The starting design is a nanobody of 119 residues, modelled with all three of its CDR loops against a MoaD/ThiS family protein from an Alphaproteobacteria bacterium.

Target sequence: MATVRFTSALKRFLAAPPAEVAGATVGEALAAVFEARPALRGYVLDDQGALRRHVAVYIGGEAVRDRVKLSDPIGPEDDIYVFQALTGG

Starting nanobody: QVKLQESGGGLVQPGESLTLSCAVSVRLSSINEMGWYRQAPGKQREMVASIDSGGDTLYLDSVKGRFTVSRDNTKNTVKLQMNSLKPEDTAIYYCNALQAGRGTLGNYWGQGTQVTVSS

Co-folded model of the target and the binder:
Amino acid sequence: MATVRFTSALKRFLAAPPAEVAGATVGEALAAVFEARPALRGYVLDDQGALRRHVAVYIGGEAVRDRVKLSDPIGPEDDIYVFQALTGG
Amino acid sequence: QVKLQESGGGLVQPGESLTLSCAVSVRLSSINEMGWYRQAPGKQREMVASIDSGGDTLYLDSVKGRFTVSRDNTKNTVKLQMNSLKPEDTAIYYCNALQAGRGTLGNYWGQGTQVTVSS
């Protein structure tokens, strides 16, 4: 299962540990996280389901290419990092 | 390329304190998150404390109230103050830096420093 990790800025809202999730794409992995932690969704995705402008997602050290459909493939040993830029910065 | 070097580990008695330091080879303002991790023999590496560029911190529940992470941007160092040490805190402690670049994520680790709390 892939591991989804959040930075301290996001973790403080939900005290969320790294989540191990199933899925074939980054979008499926994030959907699984949001099912367990619904409040995270609005911090990560906009109303259209795309990544918010100030959110970055990396798979194995590479930025996701599909910020809208989140169709980038993932493997069972991938680390997925979700960063949130600080406002004003 | 970011280099991290830990220092301050050692052998102590239960209840004593240690301060770990992590020297960072680049300006801390270019680092999105700094973390302290530990790994005891036979266990998986676990996050102990983290601090982001805005100063927000998180702690492992078992060290909360005993450990404090801090950063000094002028000295390019991150510290972990460890108070009221217990034998269960015995581990190799690693400094970690996450640098979110355009297109790639830098994920850097130090070599680790041993902390041993006698039983």

Residues are numbered sequentially along each chain, not by an antibody scheme. The structures and all changes in binding come from computation, not from experiment.

On one side of the site, the binder's Glu33 (CDR1), Ser50 and Asp52 (CDR2) hydrogen-bond to a helical stretch at target Ser8 and Ala9. Nearby, binder Asp56 forms a salt bridge with target Arg12, and binder Leu58 rests on target Lys11. On the other side, Asn32 of CDR1 and Leu98, Ala100 and Leu105 of CDR3 cover an aromatic patch formed by the target's Tyr58, Tyr81 and Phe83.

The first variant combines Asp52→Leu with Leu98→Val, and predicted binding is sharply reduced from the start. No reliable complex emerges, so the cause must be inferred. A leucine side chain cannot reproduce the hydrogen bond to the backbone of target Ala9, and valine has less reach toward target Tyr81 and Phe83. Either mutation could be responsible.

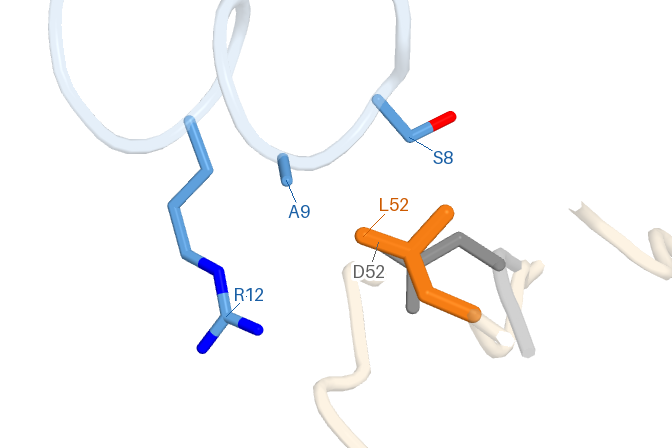
Asp52→Leu is shown with the old side chain in gray, the new one in orange, and target Ser8, Ala9 and Arg12 in blue. Here and below, any dashes link polar atoms that lie close in one sampled model; only those that persist from model to model count as bonds in the text.

With Asp52→Asn alone, predicted binding is essentially unchanged. Asparagine only grazes target Ser8 and Ala9, where aspartate packs and hydrogen-bonds. A polar group of similar size seems tolerable despite the looser contact, but the starting design is retained.

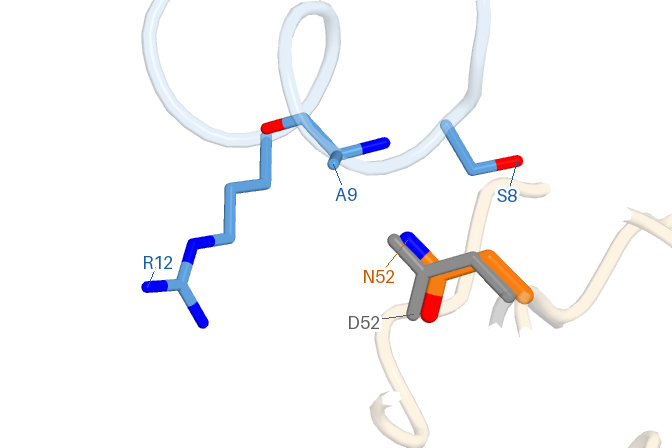
Asp52→Asn is shown beside target Ser8, Ala9 and Arg12.

Pairing Gly54→Asp in CDR2 with Leu105→Lys in CDR3 is computed to be highly unfavorable, and the variant cannot be placed with confidence. Binder Gly54 has no stable contact to lose, whereas Leu105 lies against target Tyr58, Gly61, Tyr81 and Phe83. Burying a charge there is a plausible cause, though the new aspartate may contribute.

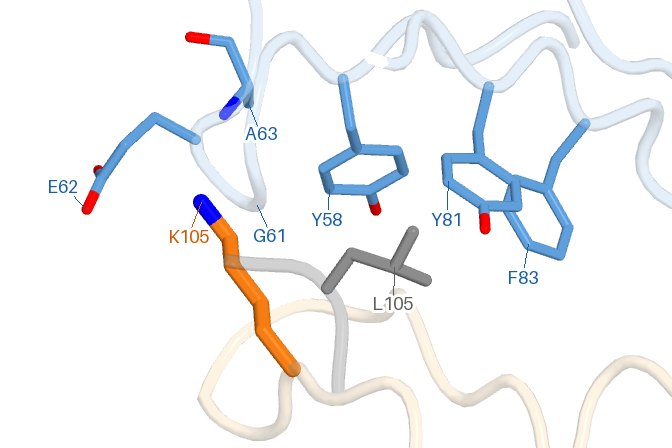
Leu105→Lys, overlaid on the earlier design's pose, appears among target Tyr58, Gly61, Tyr81 and Phe83.

Asp52→Trp is predicted to weaken binding. The indole rests on target Ala9 but gives up the hydrogen bond to its backbone and the packing on Ser8. Binder Glu33 also loses contact with target Thr7, and binder Leu98 with target Tyr81, suggesting that the bulky ring shifts the wider interface.

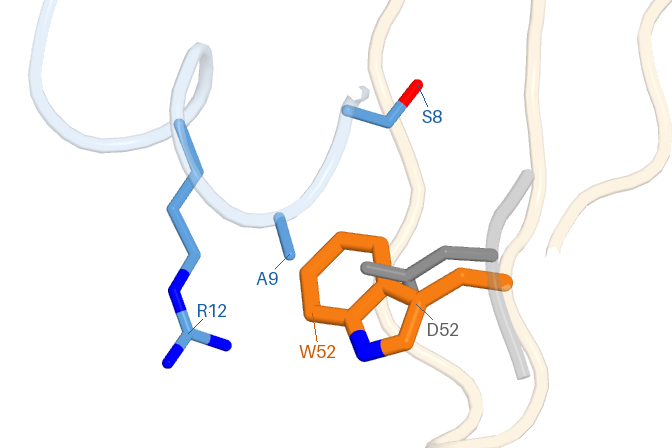
Asp52→Trp is drawn with target Ser8, Ala9 and Arg12.

For Gly103→Tyr in CDR3, the predicted effect is positive. The contacts do not explain why: both residues make the same main-chain hydrogen bond with target Ala63, and binder Glu33 no longer packs against target Thr7. Replacing a flexible glycine may steady the loop. This variant becomes the best design so far.

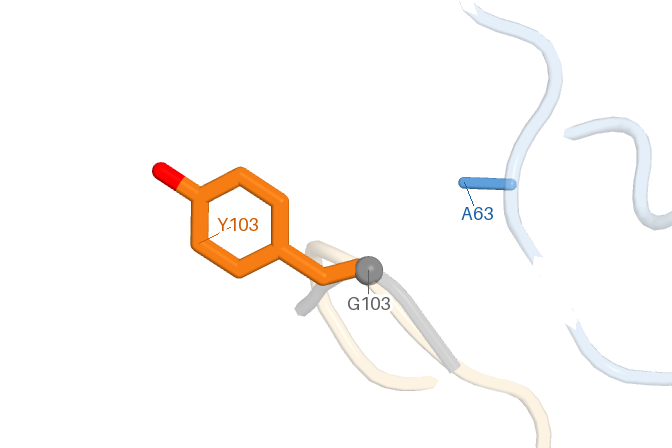
Gly103→Tyr is shown next to target Ala63.

Adding Asn32→Arg in CDR1 and Leu58→Tyr in CDR2 gives a better predicted binder. Arginine keeps the contact with target Phe83, extends to Leu86 and hydrogen-bonds to the backbone of Gln84. The tyrosine spans target Ser8 as well as Lys11. Binder Glu33 regains target Thr7, and binder Ser50 gains a hydrogen bond to target Lys11. Greater reach may help at either position, and both mutations are carried forward.

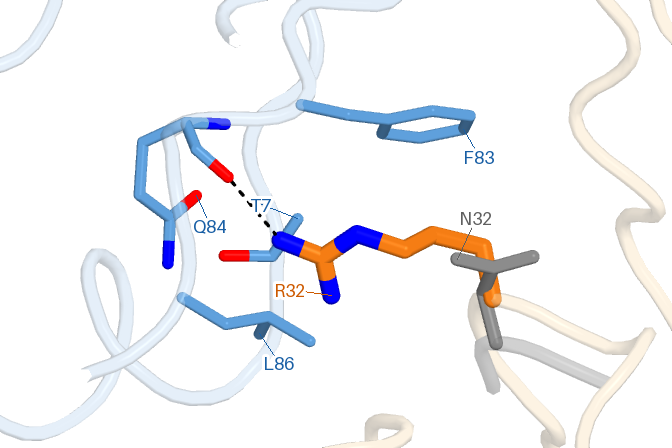
Asn32→Arg is shown with target Thr7, Phe83, Gln84 and Leu86.

On this new background, Ser50→Tyr is predicted to weaken binding greatly. Serine hydrogen-bonds to target Ser8 and Lys11, while tyrosine finds no lasting contact. The salt bridge that binder Glu33 now makes with target Lys11 disappears, as does the hold of binder Asp52 on target Ser8 and Ala9. The ring is probably too large for this polar cluster.

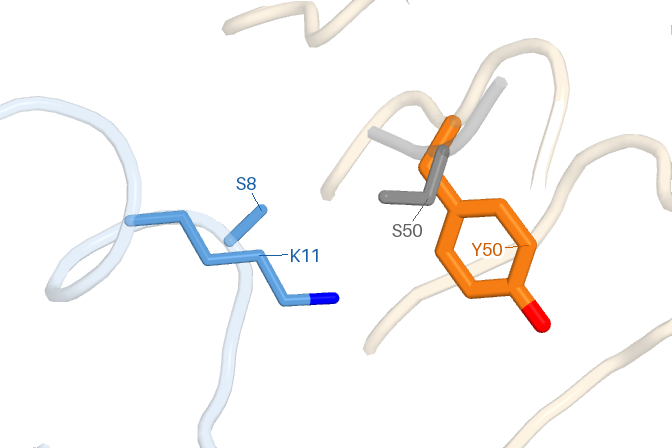
Ser50→Tyr appears beside target Ser8 and Lys11.

Leu98→Ser together with Tyr103→Ser has a strongly negative predicted effect, leaving no dependable model of the complex. Serine offers little to replace leucine's nonpolar contact with target Tyr81 and Phe83. The main-chain bond from position 103 to target Ala63 remains chemically possible, but any benefit specific to tyrosine would be lost.

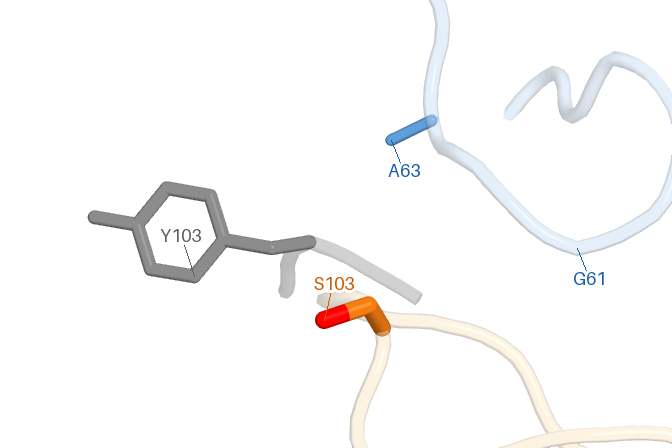
Tyr103→Ser, superimposed on the earlier design's pose, is shown with target Gly61 and Ala63.

The CDR2 pair Ser53→Tyr and Thr57→Val is computed to be unfavorable. Where serine only brushes target Leu86, tyrosine hydrogen-bonds to Thr87, and position 57 stays at the fringe of target Ser8 and Arg12. However, binder Asp52 loses its bond to the backbone of target Ala9. New bonds to the target's tail may be a poor exchange for it.

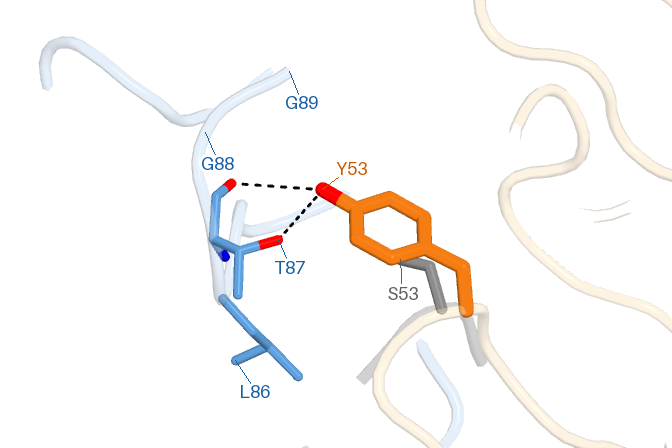
Ser53→Tyr is drawn with target Leu86, Thr87, Gly88 and Gly89.

Ser53→Ile on its own reduces predicted binding. Isoleucine trades the faint contact with target Leu86 for packing against the terminal Gly89. A chain end, often mobile, probably gives a hydrophobic side chain little shelter.

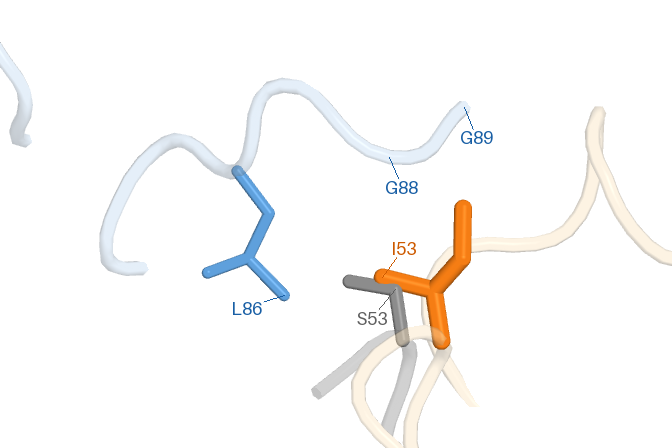
Ser53→Ile is shown near target Leu86, Gly88 and Gly89.

The Asp52→Ser variant is a poorer predicted binder than the best design so far. Serine scarcely reaches target Ser8 and makes no bond to the backbone of Ala9. Since asparagine was tolerated earlier and tryptophan was not, the position appears to need suitable length as well as polarity.

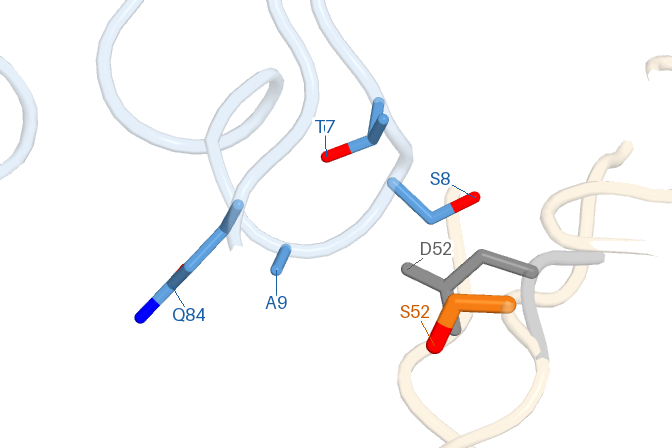
Asp52→Ser appears with target Thr7, Ser8, Ala9 and Gln84.

When Ala100→Ile and Leu105→Val are made together, predicted binding is greatly reduced, and the binder's placement becomes uncertain. Both original residues lie on target Tyr58 and Phe83, and the leucine also meets Gly61 and Tyr81. The replacements are still hydrophobic, which suggests that shape matters at one or both positions.

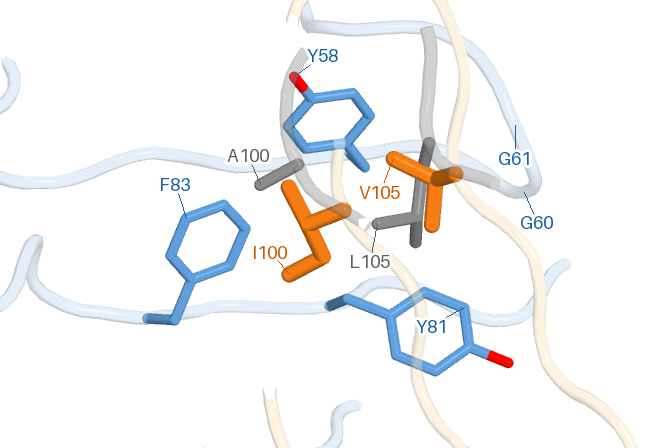
Ala100→Ile and Leu105→Val are shown with target Tyr58, Gly61, Tyr81 and Phe83.

Asp56→Tyr with Ala100→Pro is predicted to strengthen binding. By this stage binder Asp56 rests on target Ala9 without its original salt bridge, and tyrosine covers both Ser8 and Ala9, although binder Tyr58 loses its contact with that serine. Proline keeps alanine's contacts with target Tyr58 and Phe83 and may stiffen CDR3. The contributions cannot be separated, and both mutations enter the best design so far.

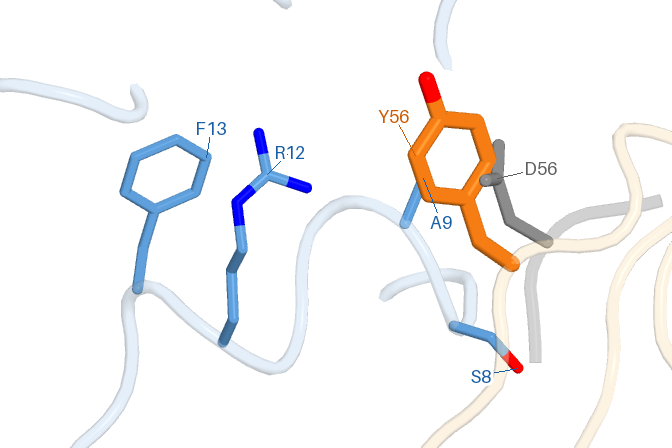
Asp56→Tyr is drawn beside target Ser8, Ala9, Arg12 and Phe13.

The next variant carries Arg32→Ile and Tyr103→Arg, and the predicted effect is negative. Isoleucine still touches target Phe83 but loses Leu86 and the bond to the Gln84 backbone. Position 103 keeps its main-chain bond with target Ala63. The visible losses are thus at position 32, although either mutation could matter.

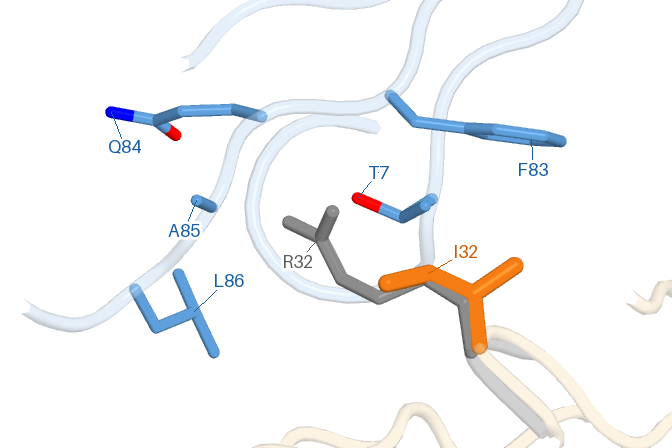
Arg32→Ile is shown with target Phe83, Gln84, Ala85 and Leu86.

Glu33→Tyr combined with Gly106→Asn yields a much poorer predicted binder. Tyrosine retains packing on target Thr7 but forfeits the hydrogen bonds to Ser8 and the salt bridge to Lys11. Binder Ser50, Ile51 and Tyr56 lose contacts with target Ser8 too. Position 106 in CDR3 has no persistent contact before or after, so disruption of the polar network is the likelier cause.

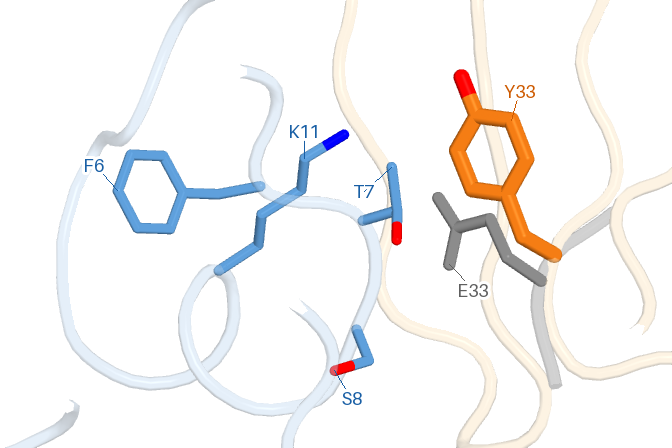
Glu33→Tyr appears among target Phe6, Thr7, Ser8 and Lys11.

Introducing Ser53→Asn and Leu105→Ala is computed to be very unfavorable, and no trustworthy binding arrangement is found. The serine has only a marginal contact with target Leu86, whereas trimming the leucine would uncover part of the aromatic patch. That is a reasonable explanation, though other mutations at position 53 also accompany weaker predicted binding.

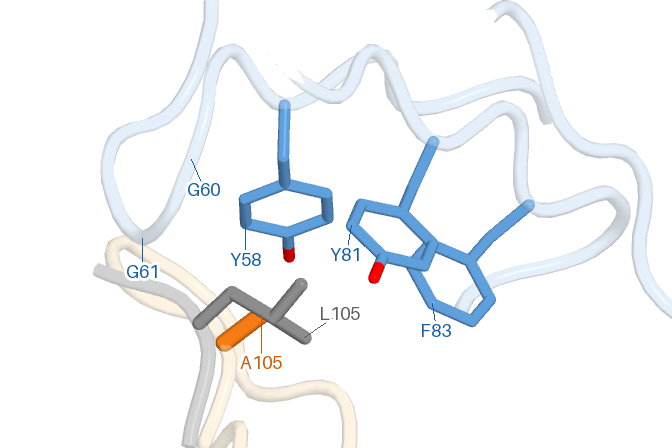
Leu105→Ala is shown with target Tyr58, Gly61, Tyr81 and Phe83.

With Arg32→Trp and Tyr58→Trp in the binder, the predicted effect is large and negative. Trp32 lies on target Phe83 and Ala85 but lacks arginine's contacts with Gln84 and Leu86. Trp58 keeps target Lys11 but not Pro17, which the tyrosine now reaches. Binder Glu33 and Ile51 also lose contacts with target Ser8, so one or both indoles may fit poorly.

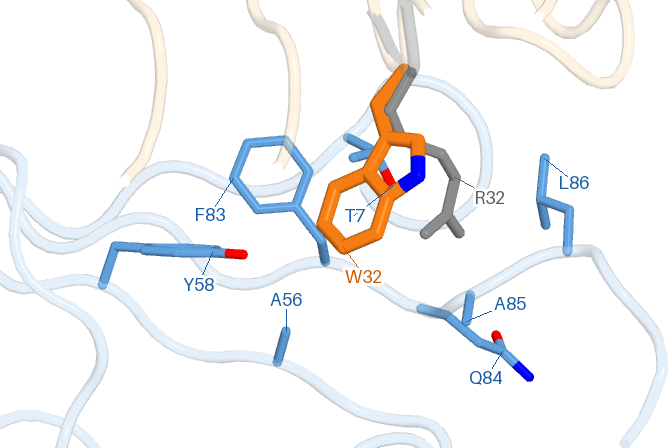
Arg32→Trp is drawn near target Phe83, Gln84, Ala85 and Leu86.

Gly101→Arg plus Tyr103→Leu leaves predicted binding about the same. These positions hydrogen-bond through their main chains, to target Tyr58 and Ala63 respectively, and both bonds survive. This may explain why such different side chains are tolerated. Neither mutation is kept.

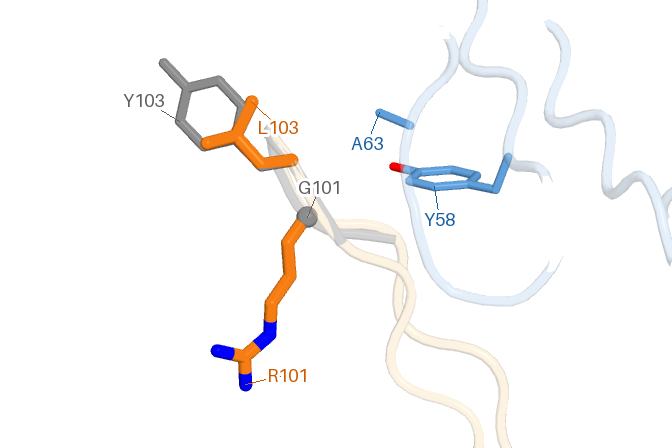
Gly101→Arg and Tyr103→Leu are shown with target Tyr58 and Ala63.

In CDR2, Tyr56→Gly with Tyr58→Phe is predicted to weaken binding. Glycine leaves only light contact with target Ser8 and Ala9. Phenylalanine lies against target Ser8, Lys11 and Arg12 but leaves Pro17, and binder Asn107 loses its hydrogen bond to target Tyr81. The new packing apparently fails to offset these losses.

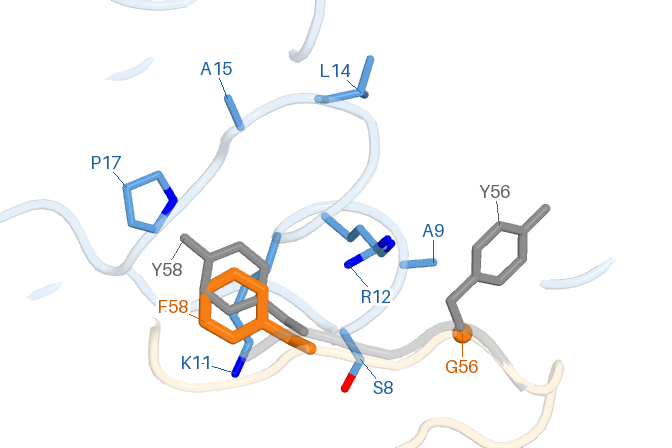
Tyr56→Gly and Tyr58→Phe appear with target Ser8, Ala9, Lys11, Arg12 and Pro17.

The best design overall therefore carries Asn32→Arg, Asp56→Tyr, Leu58→Tyr, Ala100→Pro and Gly103→Tyr. It is a far better predicted binder than the starting design, and its interface is modelled with confidence.

Final sequence: QVKLQESGGGLVQPGESLTLSCAVSVRLSSIREMGWYRQAPGKQREMVASIDSGGYTYYLDSVKGRFTVSRDNTKNTVKLQMNSLKPEDTAIYYCNALQPGRYTLGNYWGQGTQVTVSS

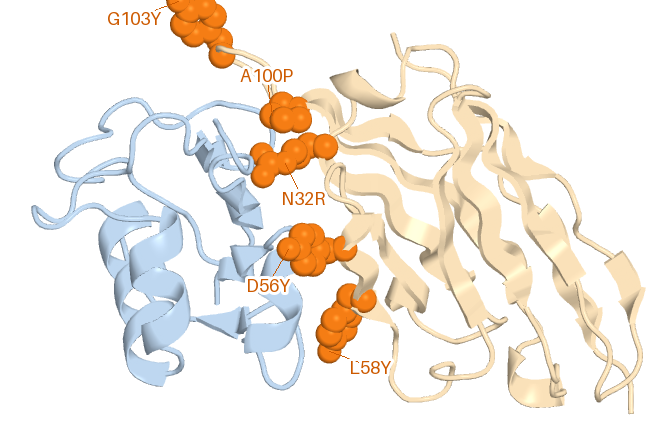
The final complex is shown with the target in pale blue, the binder in pale orange, and side chains that differ from the start as orange spheres.

Around target Ser8, Ala9 and Lys11, the predictions favor a closely fitted polar network: glutamate at binder position 33, a small serine at 50, and aspartate or the similarly sized asparagine at 52. Every variant with an aromatic ring at one of these positions is a poorer predicted binder. Tyrosines are favored instead at the neighboring positions 56 and 58, though each was introduced with another mutation.

Over the target's Tyr58, Tyr81 and Phe83, the predictions favor leucines at binder positions 98 and 105, a compact residue such as proline at 100, and an arginine at 32 that can both pack and reach the target backbone. This evidence also comes from paired mutations. Binder positions 101 and 103 bond through the main chain and appear more permissive, with tyrosine preferred to glycine at 103. The predictions argue against shortening either leucine or making it polar, against placing tryptophans at both 32 and 58, and against enlarging Ser53 toward the target's tail, where added contacts come with weaker predicted binding.